Q: One tryptophan stands out on this target, a ring exposed on a strand where a binder's greasy side chains can gather. The target is a DUF3168 domain-containing protein from Sphingomonadaceae, and the starting binder is a nanobody. What does the site look like, given these sequences?
Target: MEEALRDLLLIAAPIAGVVGRRIDWGVRSQGSALPAITLHQIGGNPTMLLDGPADWERDRIQIDCLGRTYKASRDLADAIAGRRGVLVGYRGDHKGHRLRTFVVGRRSDNDSDTVGPVFRASIDVMIWHTPSPME
Starting nanobody: QVQLQESGGGLVQPGGSLRLSCAASGSTFIIEYMGWYRQDPGKGRELVALIFSDGDTDYAGSVKGRFTISRDNAKNTVYLEMSSLKPEDTAVYYCNALERKPGGYSEEFWGQGTQVTVSS

The predicted pose of the binder on its target:
């Protein structure tokens, strides 16, 4: 699922046009180029962890949209999670996985790095996924 | 706010059948998916059946071929037809739905549960 989600964002023109290939799971280097996206598996407490022997699995992912200005971070988050956002009700296949995505949360804060202020718009996405047949 | 109202649970003998219903009421935009989960005491909830707004479905392996999920989009109601019931199907069954709101944000809702007991 991780590679499939990253690939989906990499091929989306509104996202790739802004961040290029700067979409990474986990950490980014201090002072690295912005705008950028980082992806995080949330180990938090969803209302219930929903497991079963079904083919579909469900994960909750935090997507951090990072920019040098508030507008840069907000515009990137809007491309993902706004009214026509890439992950709003998405359905498709990528990298051997069938995906369905739903935006379930959004928040903002800021921080700094060795270059200066970093604005963060964070999006919580629920991802239902199942492996495609191995063919 | 969406409210989920479940019905149809009860006591049934092994090999019997039940039909669960769950109606979603309230201000409604798009209900992206609805589903049924079940829970044994002291365990987490297990996905039993799932139906997306486009009619795509999935089932837990233990119920495949015995349970059928269906959806009436006009009524925002999901059904679970349960047949060939076994004692291990005994659980509290919960309805679940995800509604997409204006602005692209989605919110998850749960029913209060209905008891299904399969016993001689």
């Amino acid at each position: 699922m991780e590679e499939a989600l990253r690939d989906l964002l990499l091929i989306a023109a509104p996202i790739a046009g802004v961040v290029g290939r700067r979409i990474d799971w986990g950490v980014r280097s201090q002072g690295s180029a912005l705008p950028a996206i980082t992806l995080h598996q949330i180990g938090g407490n969803p209302t219930m962890l929903l497991d079963g022997p079904a083919d579909w699995e469900r994960d909750r992912i935090q997507i951090d949209c990072l920019g040098r200005t508030y507008k840069a971070s907000r515009d990137l988050a809007d491309a993902i999670a706004g009214r026509r956002g890439v992950l709003v009700g998405y359905r498709g296949d990528h990298k051997g996985h069938r995906l369905r995505t739903f935006v379930v949360g959004r928040r903002s804060d800021n921080d700094s790095d060795t270059v200066g202020p970093v604005f963060r718009a964070s999006i919580d996405v629920m991802i239902w996924h199942t492996p495609s047949p191995m063919e | 706010q969406v409210q989920l109202q479940e019905s149809g649970g009860g006591l049934v003998q092994p090999g019997g059948s039940l039909r669960l219903s769950c109606a979603a009421s309230g201000s409604t935009f798009i209900i992206e998916y609805m589903g049924w989960y079940r829970q044994d005491p002291g365990k987490g909830r297990e996905l039993v059946a799932l139906i997306f707004s486009d009619g795509d479905t999935d089932y837990a392996g233990s119920v495949k071929g015995r349970f059928t999920i269906s959806r009436d989009n006009a009524k925002n109601t999901v059904y679970l037809e349960m047949s060939s019931l076994k004692p291990e199907d005994t659980a509290v069954y919960y309805c679940n739905a995800l509604e997409r709101k204006p602005g692209g944000y989605s919110e998850e809702f749960w029913g209060q549960g209905t008891q299904v007991t399969v016993s001689s």

A: The tryptophan is target Trp128. Numbering here simply runs along each chain, not by an antibody scheme. In the starting model, binder Tyr33, Leu47, Leu50 and Phe52 all pack on Trp128, and target Phe102 and Met126 extend the nonpolar patch. Beside it lies a positive strip, target Arg91, Arg98 and Arg100, met by binder Asp54 and Asp56. Target Arg58 pairs with binder Glu108, while the third loop, CDR3, runs along target Val103, Val104 and Gly105. Structures and outcomes alike are computed, not measured, so real binding may differ.

Q: Step 1 is Leu98→Val + Gly103→Leu, both in CDR3. Leu98 packs on target Phe102 and Met126; Gly103 only brushes target Ala81, Gly82 and Arg83. What happens?

A: The pair comes out behind in the prediction, so the starting design stays the best design so far. Val98 has no steady contact with the target, and Leu103 merely grazes Ala81. Valine is shorter than leucine and probably fails to fill the space near Phe102 and Met126, though the two substitutions are not separated.

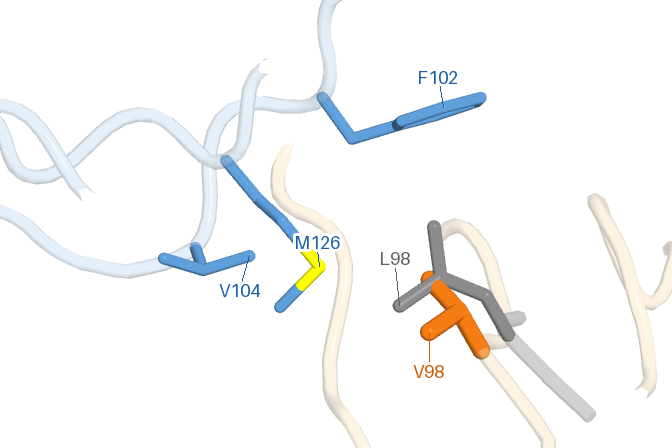
Leu98→Val near target Phe102, Val104 and Met126, with the old side chain gray, the new one orange and the target's residues blue. Each close-up shows one of several predicted models, with close polar atoms joined by dashes; the text goes by what most predictions agree on, which may be fewer bonds.

Q: Step 2 is Gly103→Lys + Gly104→Ala. Gly104 has only slight contact with target Val88 and Val103. Do side chains here matter?

A: This one comes out level in the prediction, and the best design so far is unchanged. Lys103 finds no steady partner on the target. Ala104 does pack on target Val88, but a single methyl group is small, which may be why the gain doesn't show.

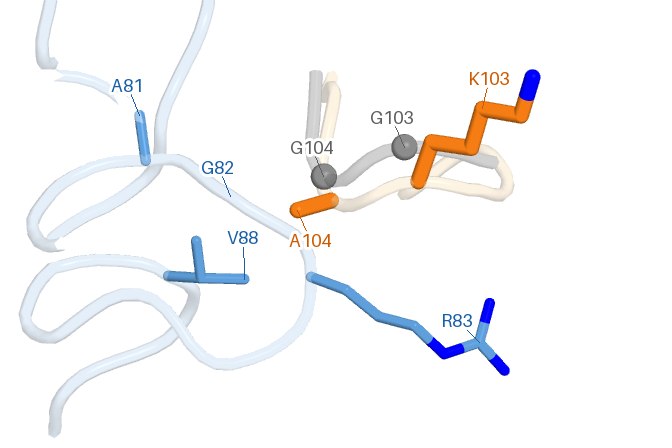
Gly103→Lys and Gly104→Ala near target Ala81, Gly82, Arg83 and Val88.

Q: Step 3 is Phe52→Tyr + Ser106→Lys. Phe52, in CDR2, packs on target Trp56, Arg100, Phe102 and Trp128. Ser106, in CDR3, shares a backbone-to-backbone hydrogen bond with target Val103. How does the pair fare?

A: It falls far behind in the prediction and is not kept. The model finds no placement it can trust, so there are no new contacts to read. Tyrosine adds a polar hydroxyl to a ring in largely nonpolar surroundings, which may be unwelcome, but Lys106 could equally be at fault.

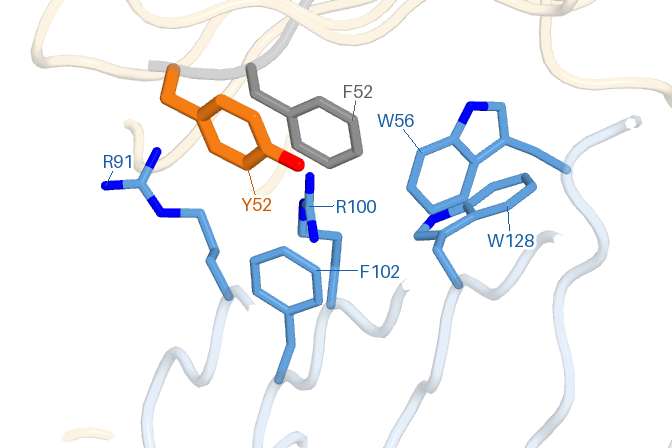
Phe52→Tyr near target Trp56, Arg91, Arg100, Phe102 and Trp128.

Q: Step 4 is Ser106→Glu + Glu108→Tyr. Glu108, also in CDR3, forms a salt bridge with target Arg58. What does this exchange do?

A: Again the result is far behind in the prediction, with no reliable pose, and the best design so far stands. Tyrosine carries no negative charge, so it cannot replace the salt bridge to target Arg58; that loss probably contributes. How much Glu106 adds to the damage is unknown.

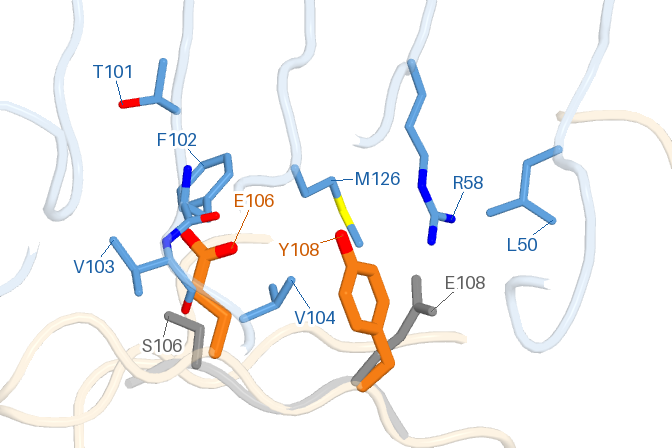
Ser106→Glu and Glu108→Tyr, laid onto the earlier design's pose, near target Arg58, Phe102, Val103 and Val104.

Q: Step 5 is Asp56→Arg + Asp58→Gln, both in CDR2. Asp56 forms salt bridges with target Arg98 and Arg100. Asp58 packs on target Asp55 and Trp56 and its side chain hydrogen-bonds to their backbone, although its charge sits close to that of Asp55. Which way does this go?

A: Far behind in the prediction, and once more without a dependable pose. The starting design remains the reference. Arg56 would put a positive charge where the target already presents Arg98 and Arg100, so repulsion is a likely part of the problem. The effect of Gln58 cannot be separated here.

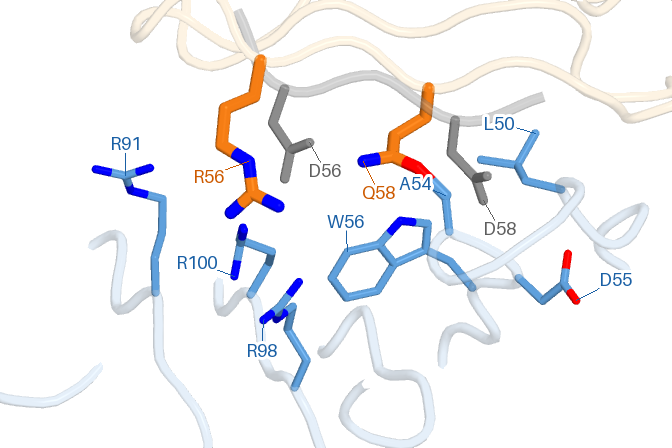
Asp56→Arg and Asp58→Gln near target Asp55, Trp56, Arg98 and Arg100.

Q: Step 6 is Glu32→Asp + Gly103→Asp. Glu32, in CDR1, packs on target Phe102. Does a shorter acid there, plus a new one in CDR3, change anything?

A: The prediction puts it level with the best design so far, which is retained. Asp32 still packs on target Phe102, and Asp103 touches the same residues as lightly as glycine did. Elsewhere, binder Ser62 gains a hydrogen bond to target Asp51 and binder Arg100 packs on target Gly89. Keeping the charge at 32 probably makes this a mild change.

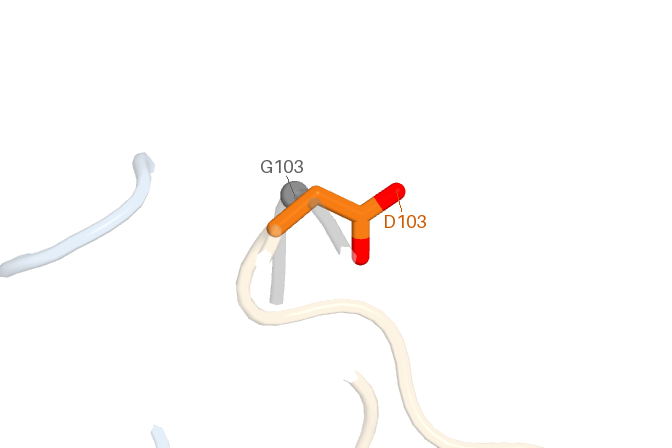
Gly103→Asp, with no target residue close enough to be drawn.

Q: Step 7 is Gly103→Gln + Ser106→Leu. It places a polar side chain at 103 and a greasy one at 106, beside target Val103. What follows?

A: The pair lands far behind in the prediction, its pose unreliable, and it is dropped. The contacts don't explain why: the hydrogen bond of Ser106 to target Val103 runs through the backbone, which leucine also has. Lysine and aspartate at 103 came out level in their pairs, so suspicion leans towards Leu106, without proof.

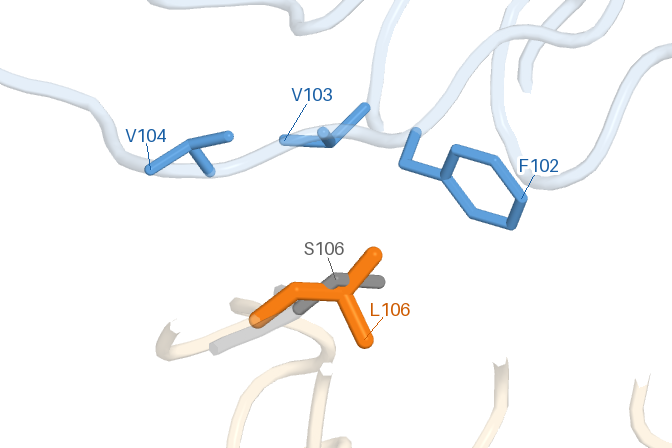
Ser106→Leu near target Phe102, Val103 and Val104.

Q: Step 8 is Tyr105→Arg + Ser106→Leu. Tyr105, in CDR3, packs on target Val104 and Gly105, and its side chain hydrogen-bonds to the backbone of Val104. What becomes of it?

A: This too is far behind in the prediction, with no pose to rely on, so nothing is carried forward. Arg105 swaps an aromatic ring for a charged chain next to target Val104, a poor match for a nonpolar neighbour. Leu106 is present as well, so the blame stays shared.

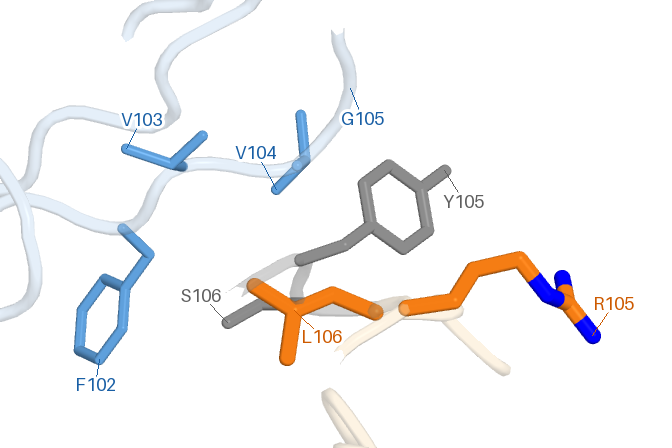
Tyr105→Arg and Ser106→Leu near target Phe102, Val103, Val104 and Gly105.

Q: Step 9 is Tyr33→Ala + Tyr105→Met. Tyr33, in CDR1, packs on target Phe102, Met126 and Trp128 and hydrogen-bonds to Trp128. What if both tyrosines go?

A: The outcome is level in the prediction, and the best design so far does not change. Ala33 loses steady contact with the target, yet Met105 packs on target Val103, Val104 and Gly105, and binder Tyr37 gains a hydrogen bond to target Arg58. Methionine's nonpolar chain probably suits the valines, which may offset part of the loss at 33.

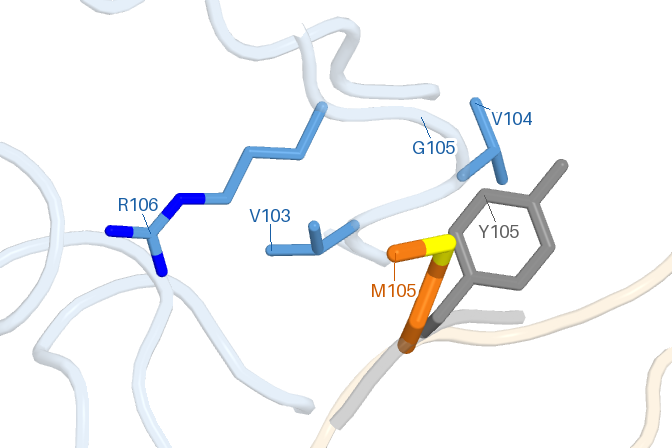
Tyr105→Met near target Val103, Val104, Gly105 and Arg106.

Q: Step 10 is Tyr33→Ala + Asp58→Gln. Here the alanine returns, now alongside a neutral side chain facing target Asp55 and Trp56. Does easing the like charges help?

A: The double substitution comes out behind in the prediction and is set aside. Gln58 hydrogen-bonds to and packs on target Trp56 but loses its contacts with Asp55. Tyr37 again bonds to target Arg58, while Tyr105 moves off Val104 onto Arg106, losing its hydrogen bond. Relieving the charge clash evidently does not make up for these losses, but the pair leaves each share unclear.

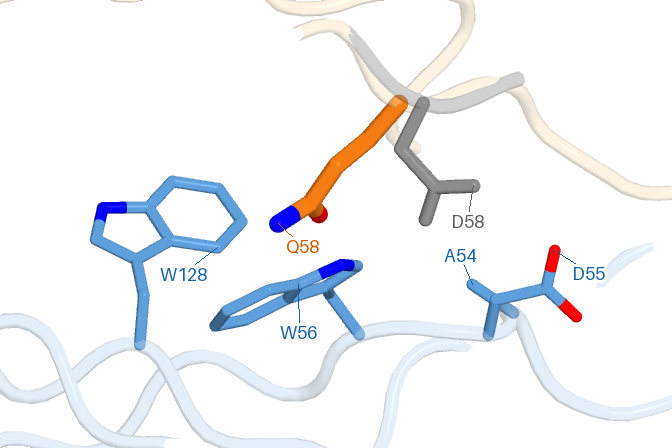
Asp58→Gln near target Ala54, Asp55, Trp56 and Trp128.

Q: Step 11 is Gly104→Pro + Tyr105→Ile. It gives 104 a compact ring and trades the tyrosine at 105 for a branched nonpolar chain. What does the model make of it?

A: It comes out ahead in the prediction and becomes the best design so far. Pro104 packs on target Ala81, Gly82 and Val88, where glycine offered little. Ile105 keeps its packing on target Val104 but gives up the hydrogen bond and the contact with Gly105. The extra nonpolar surface at 104 may outweigh that loss, though the two were not tested apart.

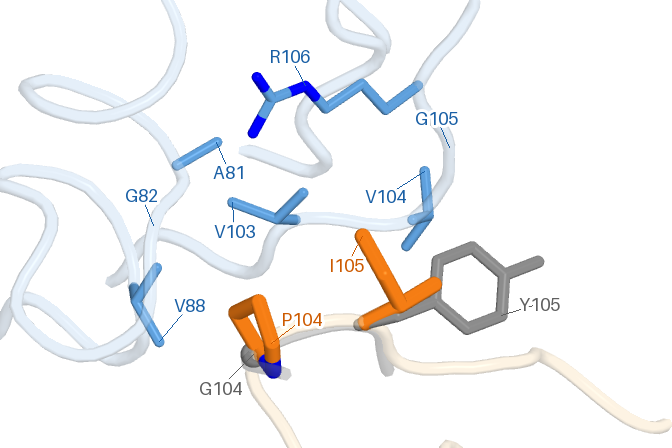
Gly104→Pro and Tyr105→Ile near target Ala81, Gly82, Val88 and Val104.

Q: Step 12 builds on that design with Glu32→Gln + Tyr33→Phe. Glu32 packs on target Phe102; Tyr33 now packs on Phe102 and Trp128 and hydrogen-bonds to Trp128. Is losing a charge and a hydroxyl a cost?

A: Not by this prediction: the variant comes out ahead and is carried forward. Gln32 still packs on target Phe102. Phe33 gives up the hydrogen bond but packs on Phe102, Met126 and Trp128, and binder Leu98 gains contact with Met126. A purely nonpolar ring probably suits this patch, although Gln32 may share the credit.

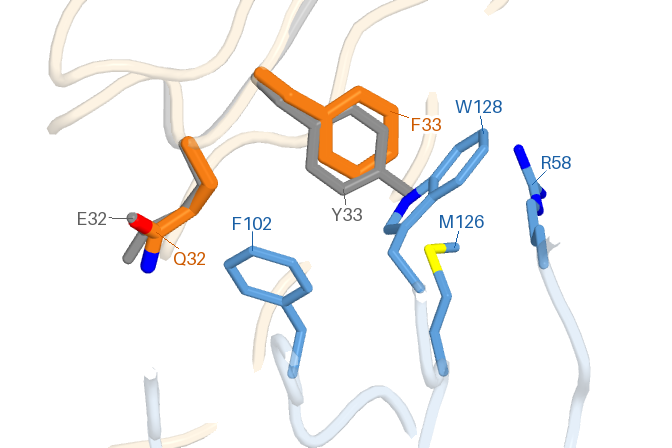
Glu32→Gln and Tyr33→Phe near target Arg58, Phe102, Met126 and Trp128.

Q: Step 13 is Asp56→Glu + Glu99→Leu. Asp56 holds its salt bridges with target Arg98 and Arg100, while Glu99, in CDR3, has no steady contact with the target. What does the pair do?

A: It comes out ahead in the prediction, giving a new best design so far. Glu56 keeps both salt bridges and adds a hydrogen bond and packing to target Trp56, probably because its side chain is longer. Phe52 loses its contact with target Phe102. Leu99 still touches nothing steadily, so the contacts cannot say whether it helps.

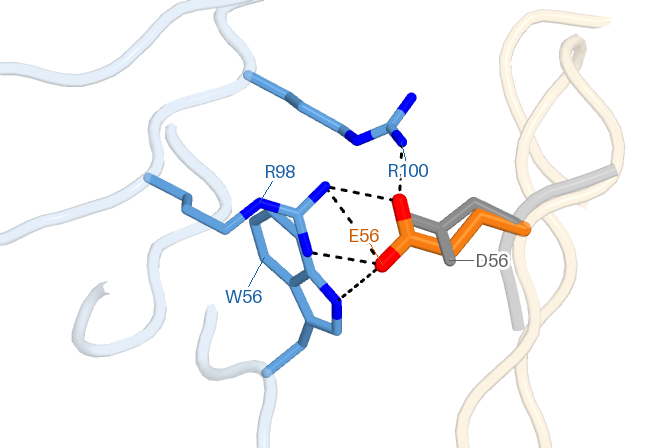
Asp56→Glu near target Trp56, Arg98 and Arg100.

Q: Step 14 is Gln32→Tyr + Pro104→Tyr, two larger aromatic side chains at the edges of the site. Does more surface mean a better design?

A: Here the variant comes out behind in the prediction, and the step 13 design is kept. Tyr32 packs on target Gly89 and Phe102. Tyr104 reaches Gly82, Arg83 and Val88 but leaves Ala81. Binder Glu46 also gains target Leu50, and Ile105 gains Gly105. With contacts mostly added, they don't explain the setback.

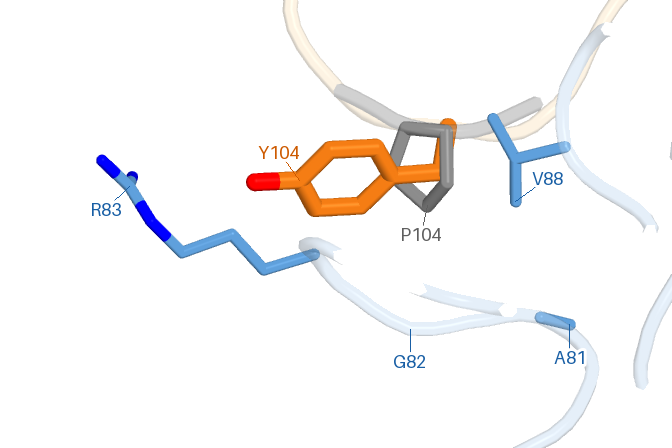
Pro104→Tyr near target Ala81, Gly82, Arg83 and Val88.

Q: Step 15 is Phe33→Leu + Phe52→Ile. Both aromatic rings around target Trp128 give way to branched nonpolar chains. Is greasiness alone enough?

A: This comes out far behind in the prediction, so it is not adopted. Leu33 packs only on target Trp128, and Ile52 makes just faint contact with Arg100 and Phe102. The pose shifts: Asp54 packs on target Arg91 and Lys64 pairs with Asp55, but Glu56 loses its hydrogen bond to Trp56 and Asn96 loses its own to Arg58. Smaller, non-aromatic side chains probably cover this patch less well.

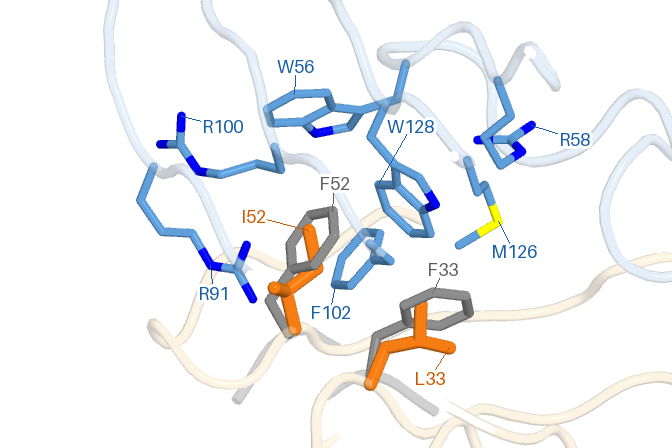
Phe33→Leu and Phe52→Ile near target Trp56, Arg100, Phe102, Met126 and Trp128.

Q: Which design ends up best?

A: The one from step 13, with Gln32, Phe33, Glu56, Leu99, Pro104 and Ile105. It comes out far ahead of the start in the prediction, and its modelled interface is a confident one.
Final nanobody: QVQLQESGGGLVQPGGSLRLSCAASGSTFIIQFMGWYRQDPGKGRELVALIFSDGETDYAGSVKGRFTISRDNAKNTVYLEMSSLKPEDTAVYYCNALLRKPGPISEEFWGQGTQVTVSS

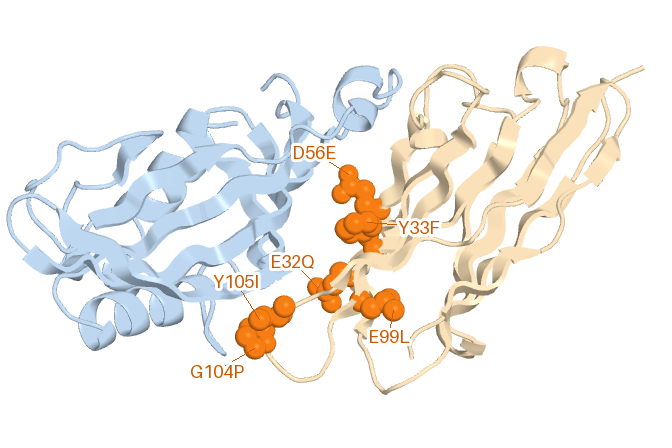
The whole final complex, target pale blue and binder pale orange, with the side chains that differ from the start as orange spheres.

Q: So what does this target want from a binder?

A: The predictions favor aromatic, nonpolar side chains at binder 33 and 52, over target Trp128 and its neighbours. Phe52 did poorly as Tyr or Ile, each time with a partner substitution; position 33 is more forgiving, since Ala came out level in one pair. Leu98 seems a better fit than Val beside Phe102 and Met126.

Facing the target's arginines, they favor acids: Asp54 and Glu56 for Arg91, Arg98 and Arg100, and Glu108 for Arg58. Arginine at 56 is best avoided. Asp58 looks worth keeping despite nearby Asp55, as both pairs containing Gln58 fell behind.

Along CDR3, compact Pro104 against Ala81, Gly82 and Val88 and nonpolar Ile105 against Val104 are favored together; Tyr104 and Arg105 appeared only in pairs that lost ground. Ser106 is best left alone, since all four pairs that replaced it fell far behind, for reasons the contacts don't reveal. Gln32 suits Phe102, while position 103 offers little to gain. Most of these substitutions came in pairs, so each lesson is a lead to test singly, not a settled rule.